Substitutions in a minibinder against the zinc chelation protein SecC

The target was the zinc chelation protein SecC from Legionellales, or possibly one domain of it.

Target sequence: MMFQEGCPCGSDCQYVMCCGRMIEGGVRAQTPEMLMRSRYTAYTRSDIDYIDRTVAGDARRDFCARSAKRWAQSVVWQSLSVMDVSSVDAFSRVGTVTFEVRYIEQGQLCVMTEKSRFECINGEWFYVAAEVSSVSVE

Starting binder sequence: MSEELKKEAEELKAELESKIKAILEEAKEKDGIKLSADVDPEEGKLYIKPFQGDKTRPVVRKMVKALRKYRRKIRRLYRRYRR

The predicted pose of the binder on its target:
Amino acid sequence: MMFQEGCPCGSDCQYVMCCGRMIEGGVRAQTPEMLMRSRYTAYTRSDIDYIDRTVAGDARRDFCARSAKRWAQSVVWQSLSVMDVSSVDAFSRVGTVTFEVRYIEQGQLCVMTEKSRFECINGEWFYVAAEVSSVSVE
Amino acid sequence: MSEELKKEAEELKAELESKIKAILEEAKEKDGIKLSADVDPEEGKLYIKPFQGDKTRPVVRKMVKALRKYRRKIRRLYRRYRR
Repeated sequence: MMFQEGCPCGSDCQYVMCCGRMIEGGVRAQTPEMLMRSRYTAYTRSDIDYIDRTVAGDARRDFCARSAKRWAQSVVWQSLSVMDVSSVDAFSRVGTVTFEVRYIEQGQLCVMTEKSRFECINGEWFYVAAEVSSVSVE
Repeated sequence: MSEELKKEAEELKAELESKIKAILEEAKEKDGIKLSADVDPEEGKLYIKPFQGDKTRPVVRKMVKALRKYRRKIRRLYRRYRR
């Protein structure tokens, strides 16, 4: 039996059965939360191509793959905690996820909290904006 | 807590707030970057609107660096007044 590797997103599932399905397996995220978790996991793996193909709207206009990769590789990712998720159903076109990410940058623990907005476009969820974002240092 | 400690702490908070404002103004004037932020020195947090993106990340990084420097100064100040 293969060694189980927990998903970086903190879901308590194996990566290959969780975020890996979307990042590597081509499965579309069915909810804003699934997309947000997969994007976090992609950052921890420096998979900026996944970030690029899942961004739209205002966030697309600000996206730079080289800068995103540099940042992803410059920090030590610690954890993701999902704090709130908007309700979505088959007709939903907008959703939000509020989450906290802990990471170490230049030896300093940083805590980022963000309420991210997602949109469903032609049956696919995309990250489109941060409605509220905060960063603290310890 | 001594009155002197309170005064020095408030000076450090004001310095941080001034630095954040200067960083934001420079980003607007030099690069046309539309970014608003408020700092809460008590919580040690930056609140950023409307969003954080790759074009704004260097500006946010400067503000985080200023916040880290403030945190170190305030901790050093409190240690100096403890026995």

All structures and effects on binding were computed rather than measured, and may be mistaken.

The first mutant was Lys55Asn + Leu67Val. In a binder loop, Lys55 hydrogen-bonded to the backbone of target Arg61 and lay against Asp62, while Leu67, in the binder's second helix, rested on target Val137. Predicted binding was reduced, and the starting design remained the baseline. No reliable complex emerged. Both replacements were shorter and may have failed to reach their partners, but their effects could not be separated.

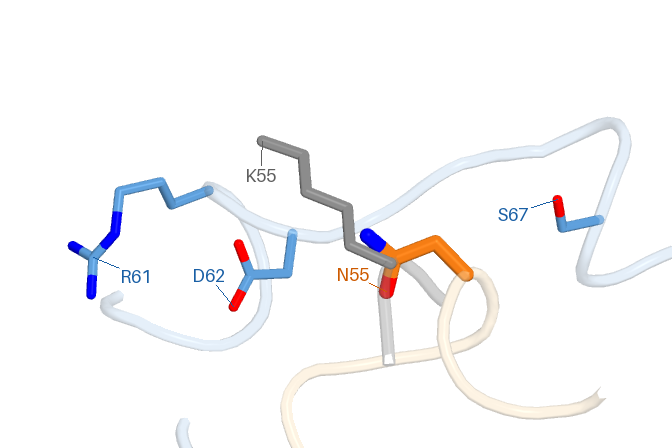
Lys55Asn near target Arg61, Asp62 and Ser67, with the old side chain in gray, the new one in orange and target residues in blue. Here and below, any dashes link polar atoms that lie close in one sampled model; a bond that most other predictions lack is treated as absent in the text.

Gly44Leu altered the binder's second strand, where glycine only grazed target Val135, Ser136 and Val137. This mutant was predicted to bind far more tightly and became the baseline. Leu44 packed against Val137 and formed a backbone hydrogen bond with it, extending the pairing between binder and target strands. Leucine probably helped both by covering a hydrophobic side chain and by holding a strand shape more readily than flexible glycine.

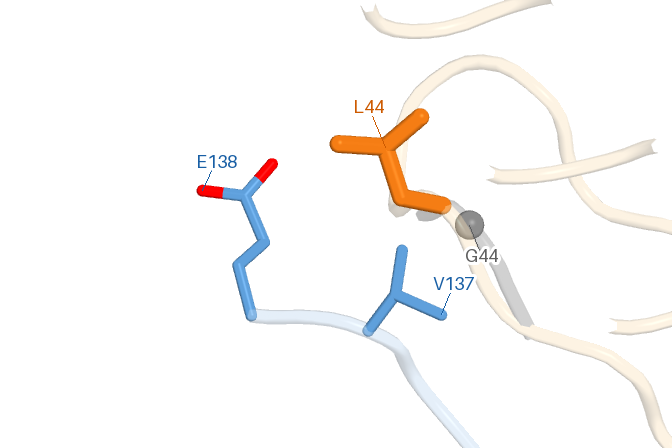
Gly44Leu with target Val137 and Glu138.

Phe51Leu replaced a loop residue that had no persistent contact with the target in this baseline. Predicted binding was essentially unchanged, and the substitution was not kept. Leu51 touched target Ser133, while binder Asp54 lost its packing against Cys64. The aromatic ring apparently contributed little that leucine could not.

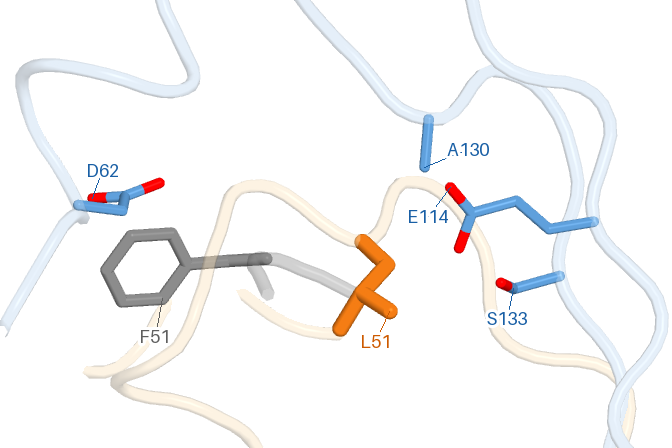
Phe51Leu with target Asp62, Glu114, Ala130 and Ser133.

Arg68Met + Arg71Ile changed the second helix. Both arginines hydrogen-bonded to target Gln108; Arg68 also bonded to the backbone of Gln106, and Arg71 lay against Val137. The mutant was expected to be a much weaker binder and was discarded. Both new side chains touched Val137, and Met68 also met Gln108, but the hydrogen bonds were gone. Nonpolar contact seemed a poor exchange for them, although neither substitution could be blamed individually.

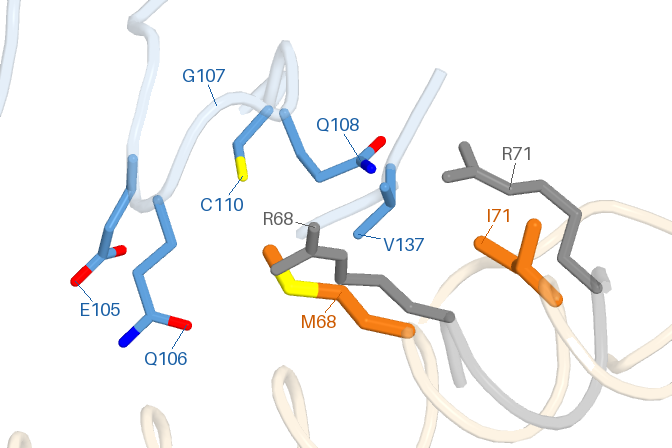
Arg68Met + Arg71Ile with target Gln106, Gln108 and Val137.

Leu46Gln fell within the paired strand, where the backbone of Leu46 hydrogen-bonded to target Val135. Predicted binding was greatly reduced, so the baseline stood. The mutant could not be placed on the target with confidence. Since glutamine could make the same backbone bond, the likely problem was a polar side chain where the binder's fold or interface needed a hydrophobic one.

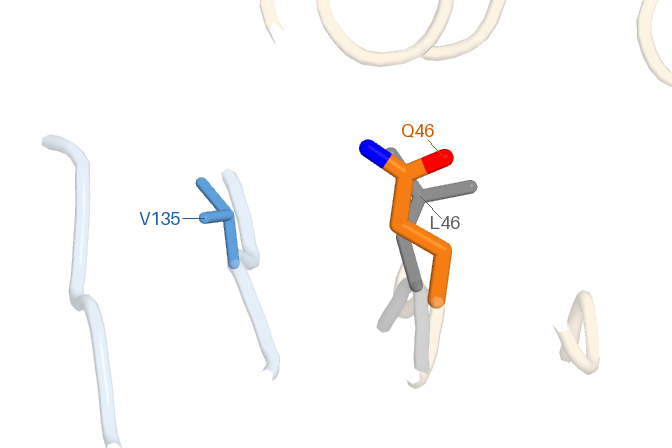
Leu46Gln beside target Val135.

Arg68Ser shortened the helix residue that bonded to the backbone of target Gln106 and both bonded to and packed against Gln108. The mutant was predicted to bind better and was adopted as the baseline. Serine retained both interactions with Gln108 but gave up the bond to Gln106, and binder Arg71 lost contact with Val137. These contacts did not explain the gain, though they suggested that arginine was unnecessary at position 68.

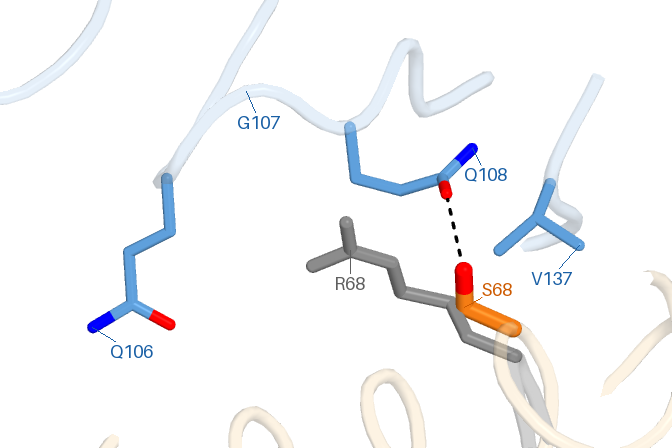
Arg68Ser with target Gln106, Gln108 and Val137.

In Ile48Leu + Val64Ile, the first substitution affected a strand residue whose backbone paired with target Ser133, and the second a helix residue that brushed target Cys110, Val135 and Val137. Predicted binding stayed about the same, and neither was retained. Leu48 preserved the backbone bond, and the larger Ile64 packed against both valines. Together these conservative changes were tolerated, but the closer packing brought no evident net benefit.

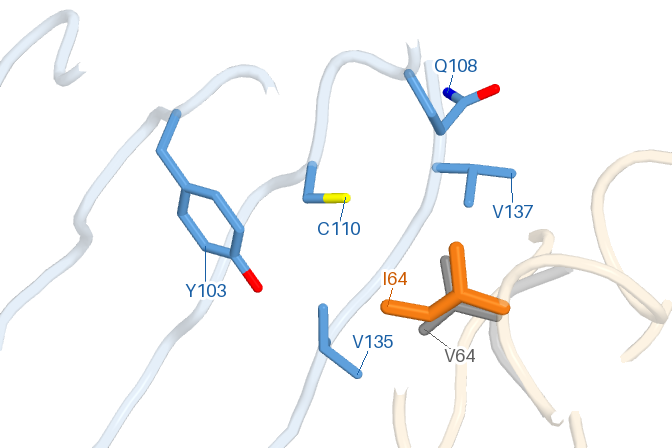
Val64Ile with target Cys110, Val135 and Val137.

Phe51Thr returned to the loop, where phenylalanine now rested on target Ala130. The mutant was predicted to bind about as well as the baseline, which was left in place. Threonine also contacted Ala130. With both leucine and a small polar residue accepted, position 51 appeared to matter little to the interface.

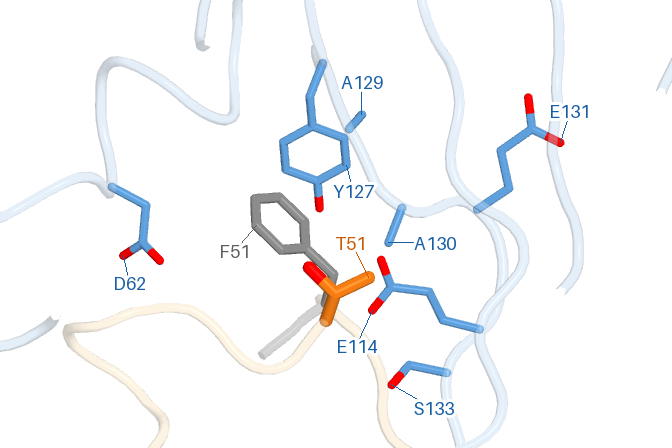
Phe51Thr with target Asp62, Ala130 and Ser133.

Arg57Asp reversed the charge of a residue in the second helix that lay against target Trp71. This mutant was predicted to bind worse and was set aside. Asp57 made no lasting target contact, and the binder shifted: its Thr56 moved onto target Ala68 and Trp71, while its Asp54 let go of Cys64 and Ala68. The long, positively charged arginine probably suited the electron-rich tryptophan ring in a way that a short acid could not.

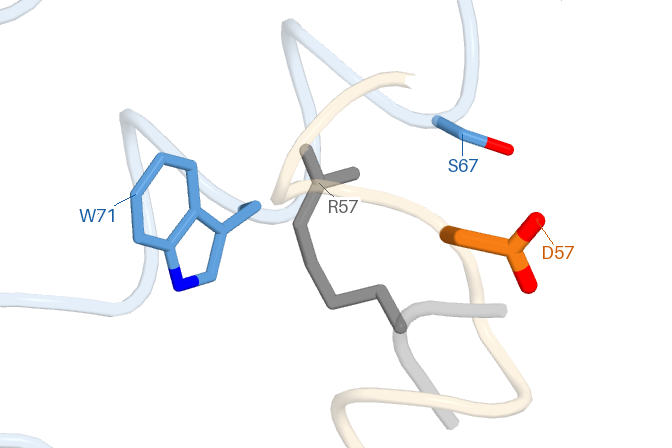
Arg57Asp with target Ser67 and Trp71.

Lys45Phe + Arg57Lys combined a change in the strand, where Lys45 lay across target Ser134 and Ser136, with another at the arginine touching target Trp71. A much weaker binder was expected, and the pair was dropped. No dependable binding arrangement was found. Phenylalanine may have been ill suited to the polar serines, or lysine may have been an inadequate substitute for arginine's flat guanidinium group; the double mutant could not distinguish these possibilities.

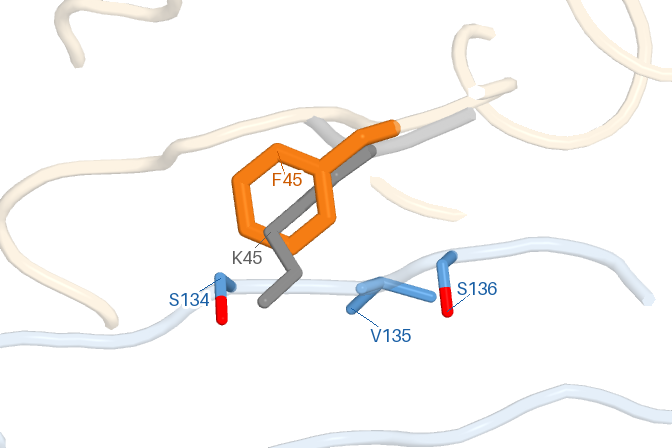
Lys45Phe with target Ser134, Val135 and Ser136.

Ser68Tyr put a large aromatic residue where serine touched and hydrogen-bonded to target Gln108. Predicted binding showed no real change, and serine was kept. Tyr68 packed against Gln108 without the hydrogen bond, while binder Leu46 gained packing against Val135 and Asp54 gained a backbone bond to target Asp62. These gains may have offset the loss. Neither small size nor a hydrogen bond seemed essential at position 68.

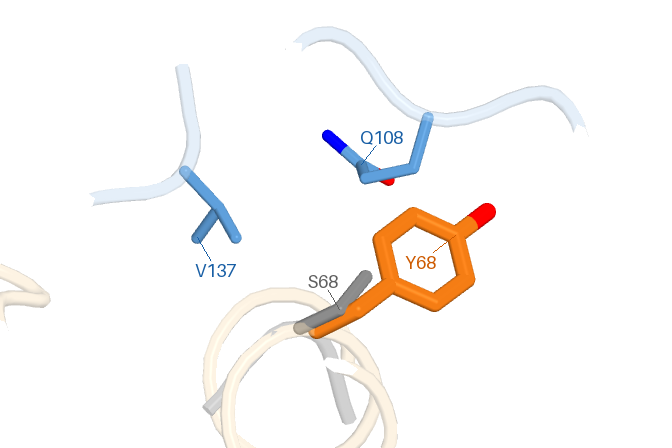
Ser68Tyr with target Gln108 and Val137.

Leu44Gly restored the original glycine in place of the leucine that packed against target Val137 and paired with its backbone. The mutant was predicted to bind far more weakly, and Leu44 stayed. Both interactions with Val137 disappeared, as did the contact of binder Lys45 with Ser134 and the bond from binder Arg71 to Gln108. The reversal supported the idea that leucine secured this end of the strand and steadied nearby contacts.

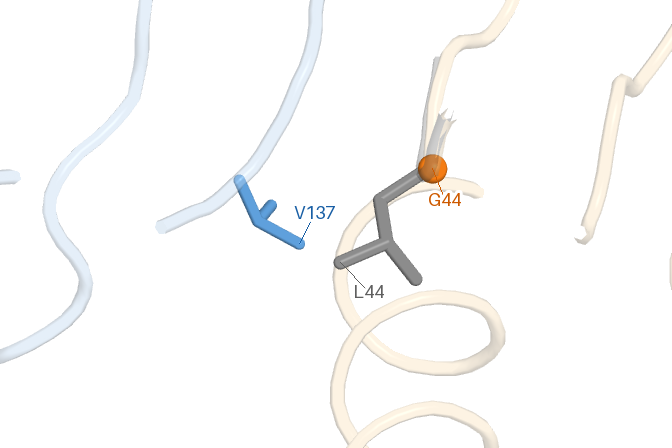
Leu44Gly beside target Val137.

Ile48His changed the other end of the paired segment, where isoleucine made a backbone hydrogen bond with target Ser133. Predicted binding was reduced, and the substitution was rejected. Histidine kept the bond and added packing against Ser133, but binder Leu44 no longer packed on Val137. Because leucine had been tolerated here in a double mutant, an aliphatic side chain probably seated the strand better than a polar ring.

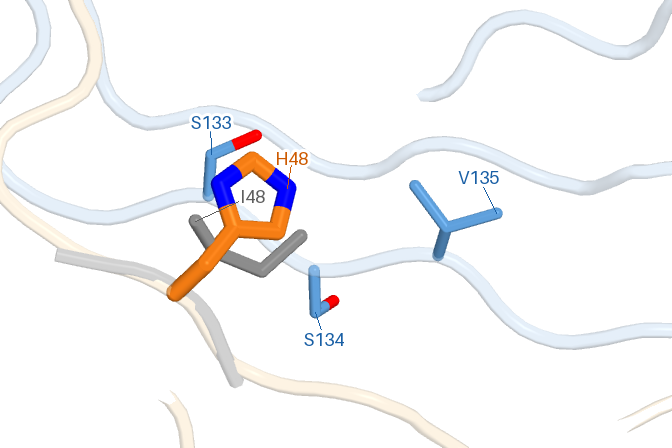
Ile48His with target Ser133, Ser134 and Val135.

Lys65Arg + Tyr70Phe altered two residues in the second helix. Lys65 only just reached target Gln106, and Tyr70 had no consistent target contact. Predicted binding was improved, and both substitutions entered the baseline. Arg65 hydrogen-bonded to Gln106, Phe70 remained away from the target, and binder Leu46 gained packing against Val135. The new bond was a plausible cause, but removing the tyrosine hydroxyl might also have improved packing within the binder, and neither change was tested alone.

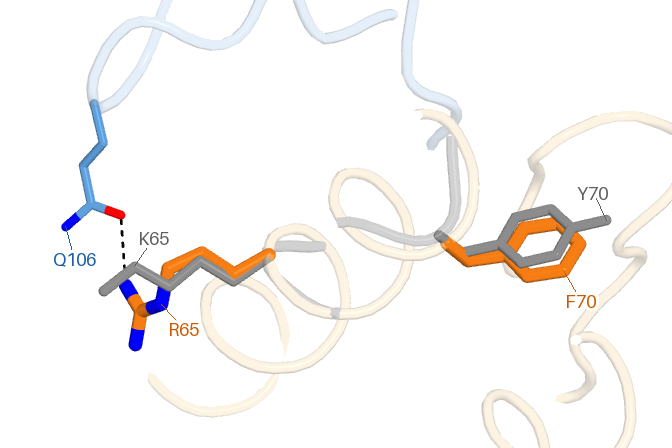
Lys65Arg + Tyr70Phe, shown with target Gln106.

Leu67Lys introduced a charge at the helix position that rested on target Val137. The mutant was predicted to bind much worse and was not carried forward. Lys67 still touched Val137 and formed a hydrogen bond to Gln108, but the binder's strand slipped by two residues. Leu46 now paired with Val137 and Ile48 with Val135, while Leu44 lost its backbone bond and Lys45 left the target serines. The charge probably disrupted the hydrophobic cluster that held the strands in register.

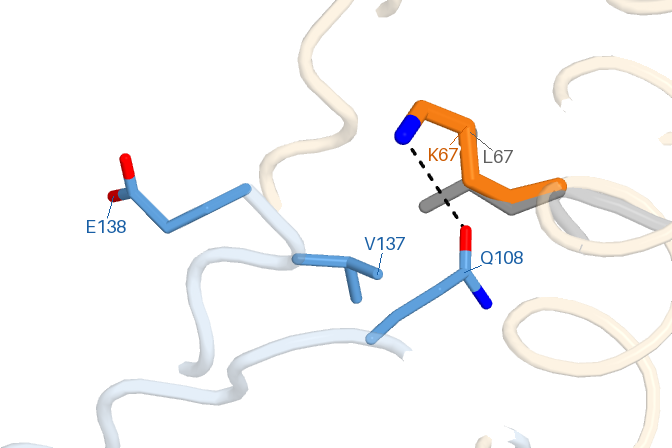
Leu67Lys with target Gln108, Val137 and Glu138, the old binder laid onto the new pose.

Arg57Tyr offered target Trp71 an aromatic neighbor in place of the arginine that lay against it. Predicted binding was sharply reduced, and arginine was retained. Tyrosine still packed on Trp71, but binder Asp54 and Lys55 lost their hydrogen bonds to the backbones of target Cys64 and Arg61, and Leu46 lost its packing on Val135. Contact with the tryptophan was evidently not enough. Arginine's charge and flexible reach may have allowed that contact while leaving the adjacent loop in place.

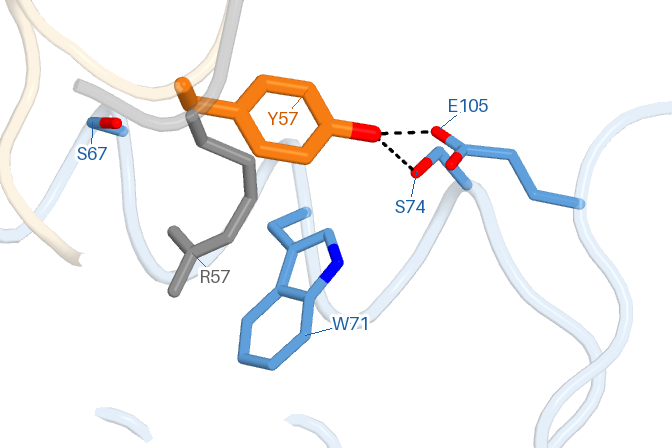
Arg57Tyr with target Ser67, Trp71, Ser74 and Glu105.

Glu43Met + Leu46Lys changed a loop residue that skimmed target Ser136 and the strand residue that both paired with and packed against target Val135. The mutant was expected to be a far weaker binder, leaving the baseline as it was. It yielded no trustworthy complex. The resemblance to Leu46Gln suggested that loss of the hydrophobic side chain at position 46 was responsible, although Met43 could have contributed.

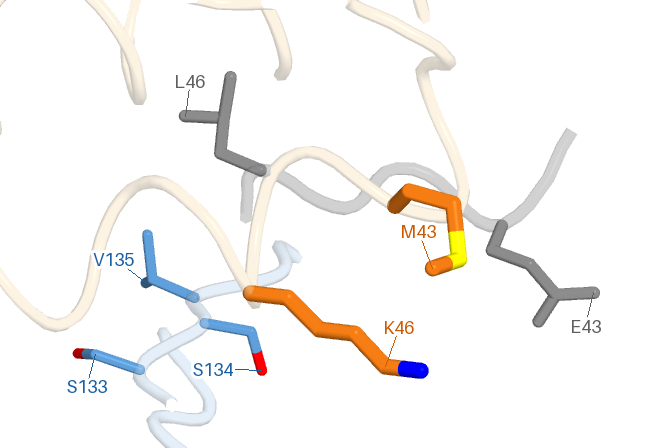
Glu43Met + Leu46Lys near target Ser133, Ser134 and Val135, the mutant laid onto the earlier design's pose.

Arg57Val + Ser68Gln replaced the arginine against target Trp71 and the serine bonded to target Gln108. This mutant was predicted to bind much more weakly and was discarded. Gln68 reached the backbone of Glu105 and contacted Gln106, Gln108 and Val137, whereas Val57 made no stable target contact. Binder Arg61 moved onto Trp71, and Asp54 lost its bond to the Cys64 backbone. Earlier results made the loss of Arg57 the likelier cause, but the effect of Gln68 was not isolated.

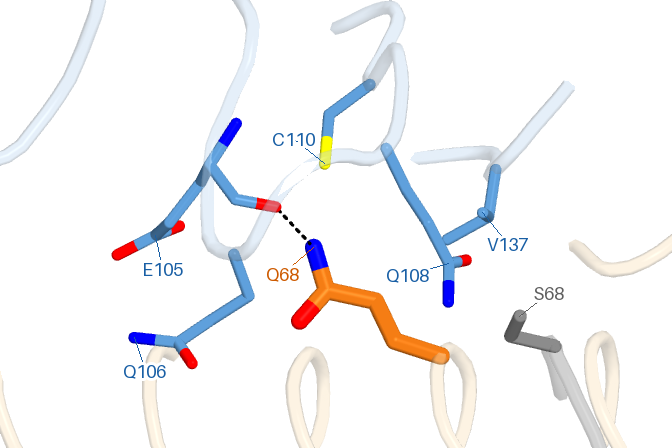
Ser68Gln with target Glu105, Gln106, Gln108 and Val137.

The best design overall carried Gly44Leu + Lys65Arg + Arg68Ser + Tyr70Phe. It was predicted to bind far better than the starting design, and its interface was modelled with confidence.

Final binder sequence: MSEELKKEAEELKAELESKIKAILEEAKEKDGIKLSADVDPEELKLYIKPFQGDKTRPVVRKMVRALSKFRRKIRRLYRRYRR

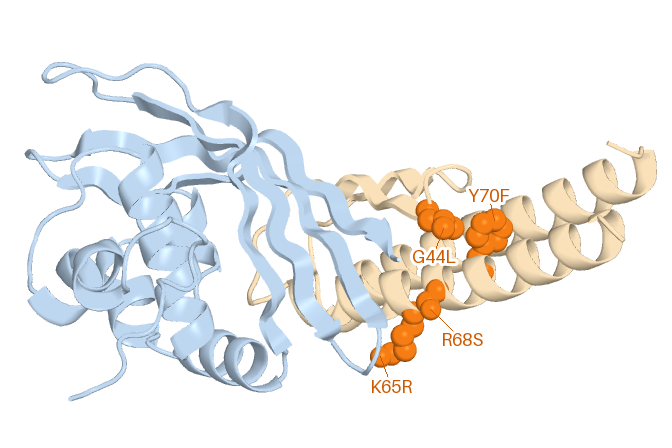
The final complex, with the target in pale blue, the binder in pale orange and the side chains that differ from the start as orange spheres.

The predictions favored a binder whose strand paired with the target's through binder positions 44, 46 and 48, opposite Val137, Val135 and Ser133. Aliphatic side chains suited all three, and leucine at 44 gave the largest gain. Binder Val64 and Leu67 covered the same target valines from the helix, while Lys45 and Tyr47 lay over the neighboring serines.

Around this hydrophobic center, the preferred design placed Arg57 against target Trp71 and used Asp54 and Lys55 to bond to the target backbone at Cys64 and Arg61. Along the helix, binder Arg61 formed a salt bridge with target Glu105, Arg65 bonded to Gln106, and Ser68 and Arg71 bonded to Gln108, although several of these residues were never varied alone. Position 51 was permissive, and position 68 accepted serine or tyrosine. The predictions argued against glycine at 44, polar or charged residues at 46, 48 and 67, replacing Arg57, and making 68 and 71 nonpolar together. They did not favor extra contacts gained at the cost of the strand register or the loop's hydrogen bonds.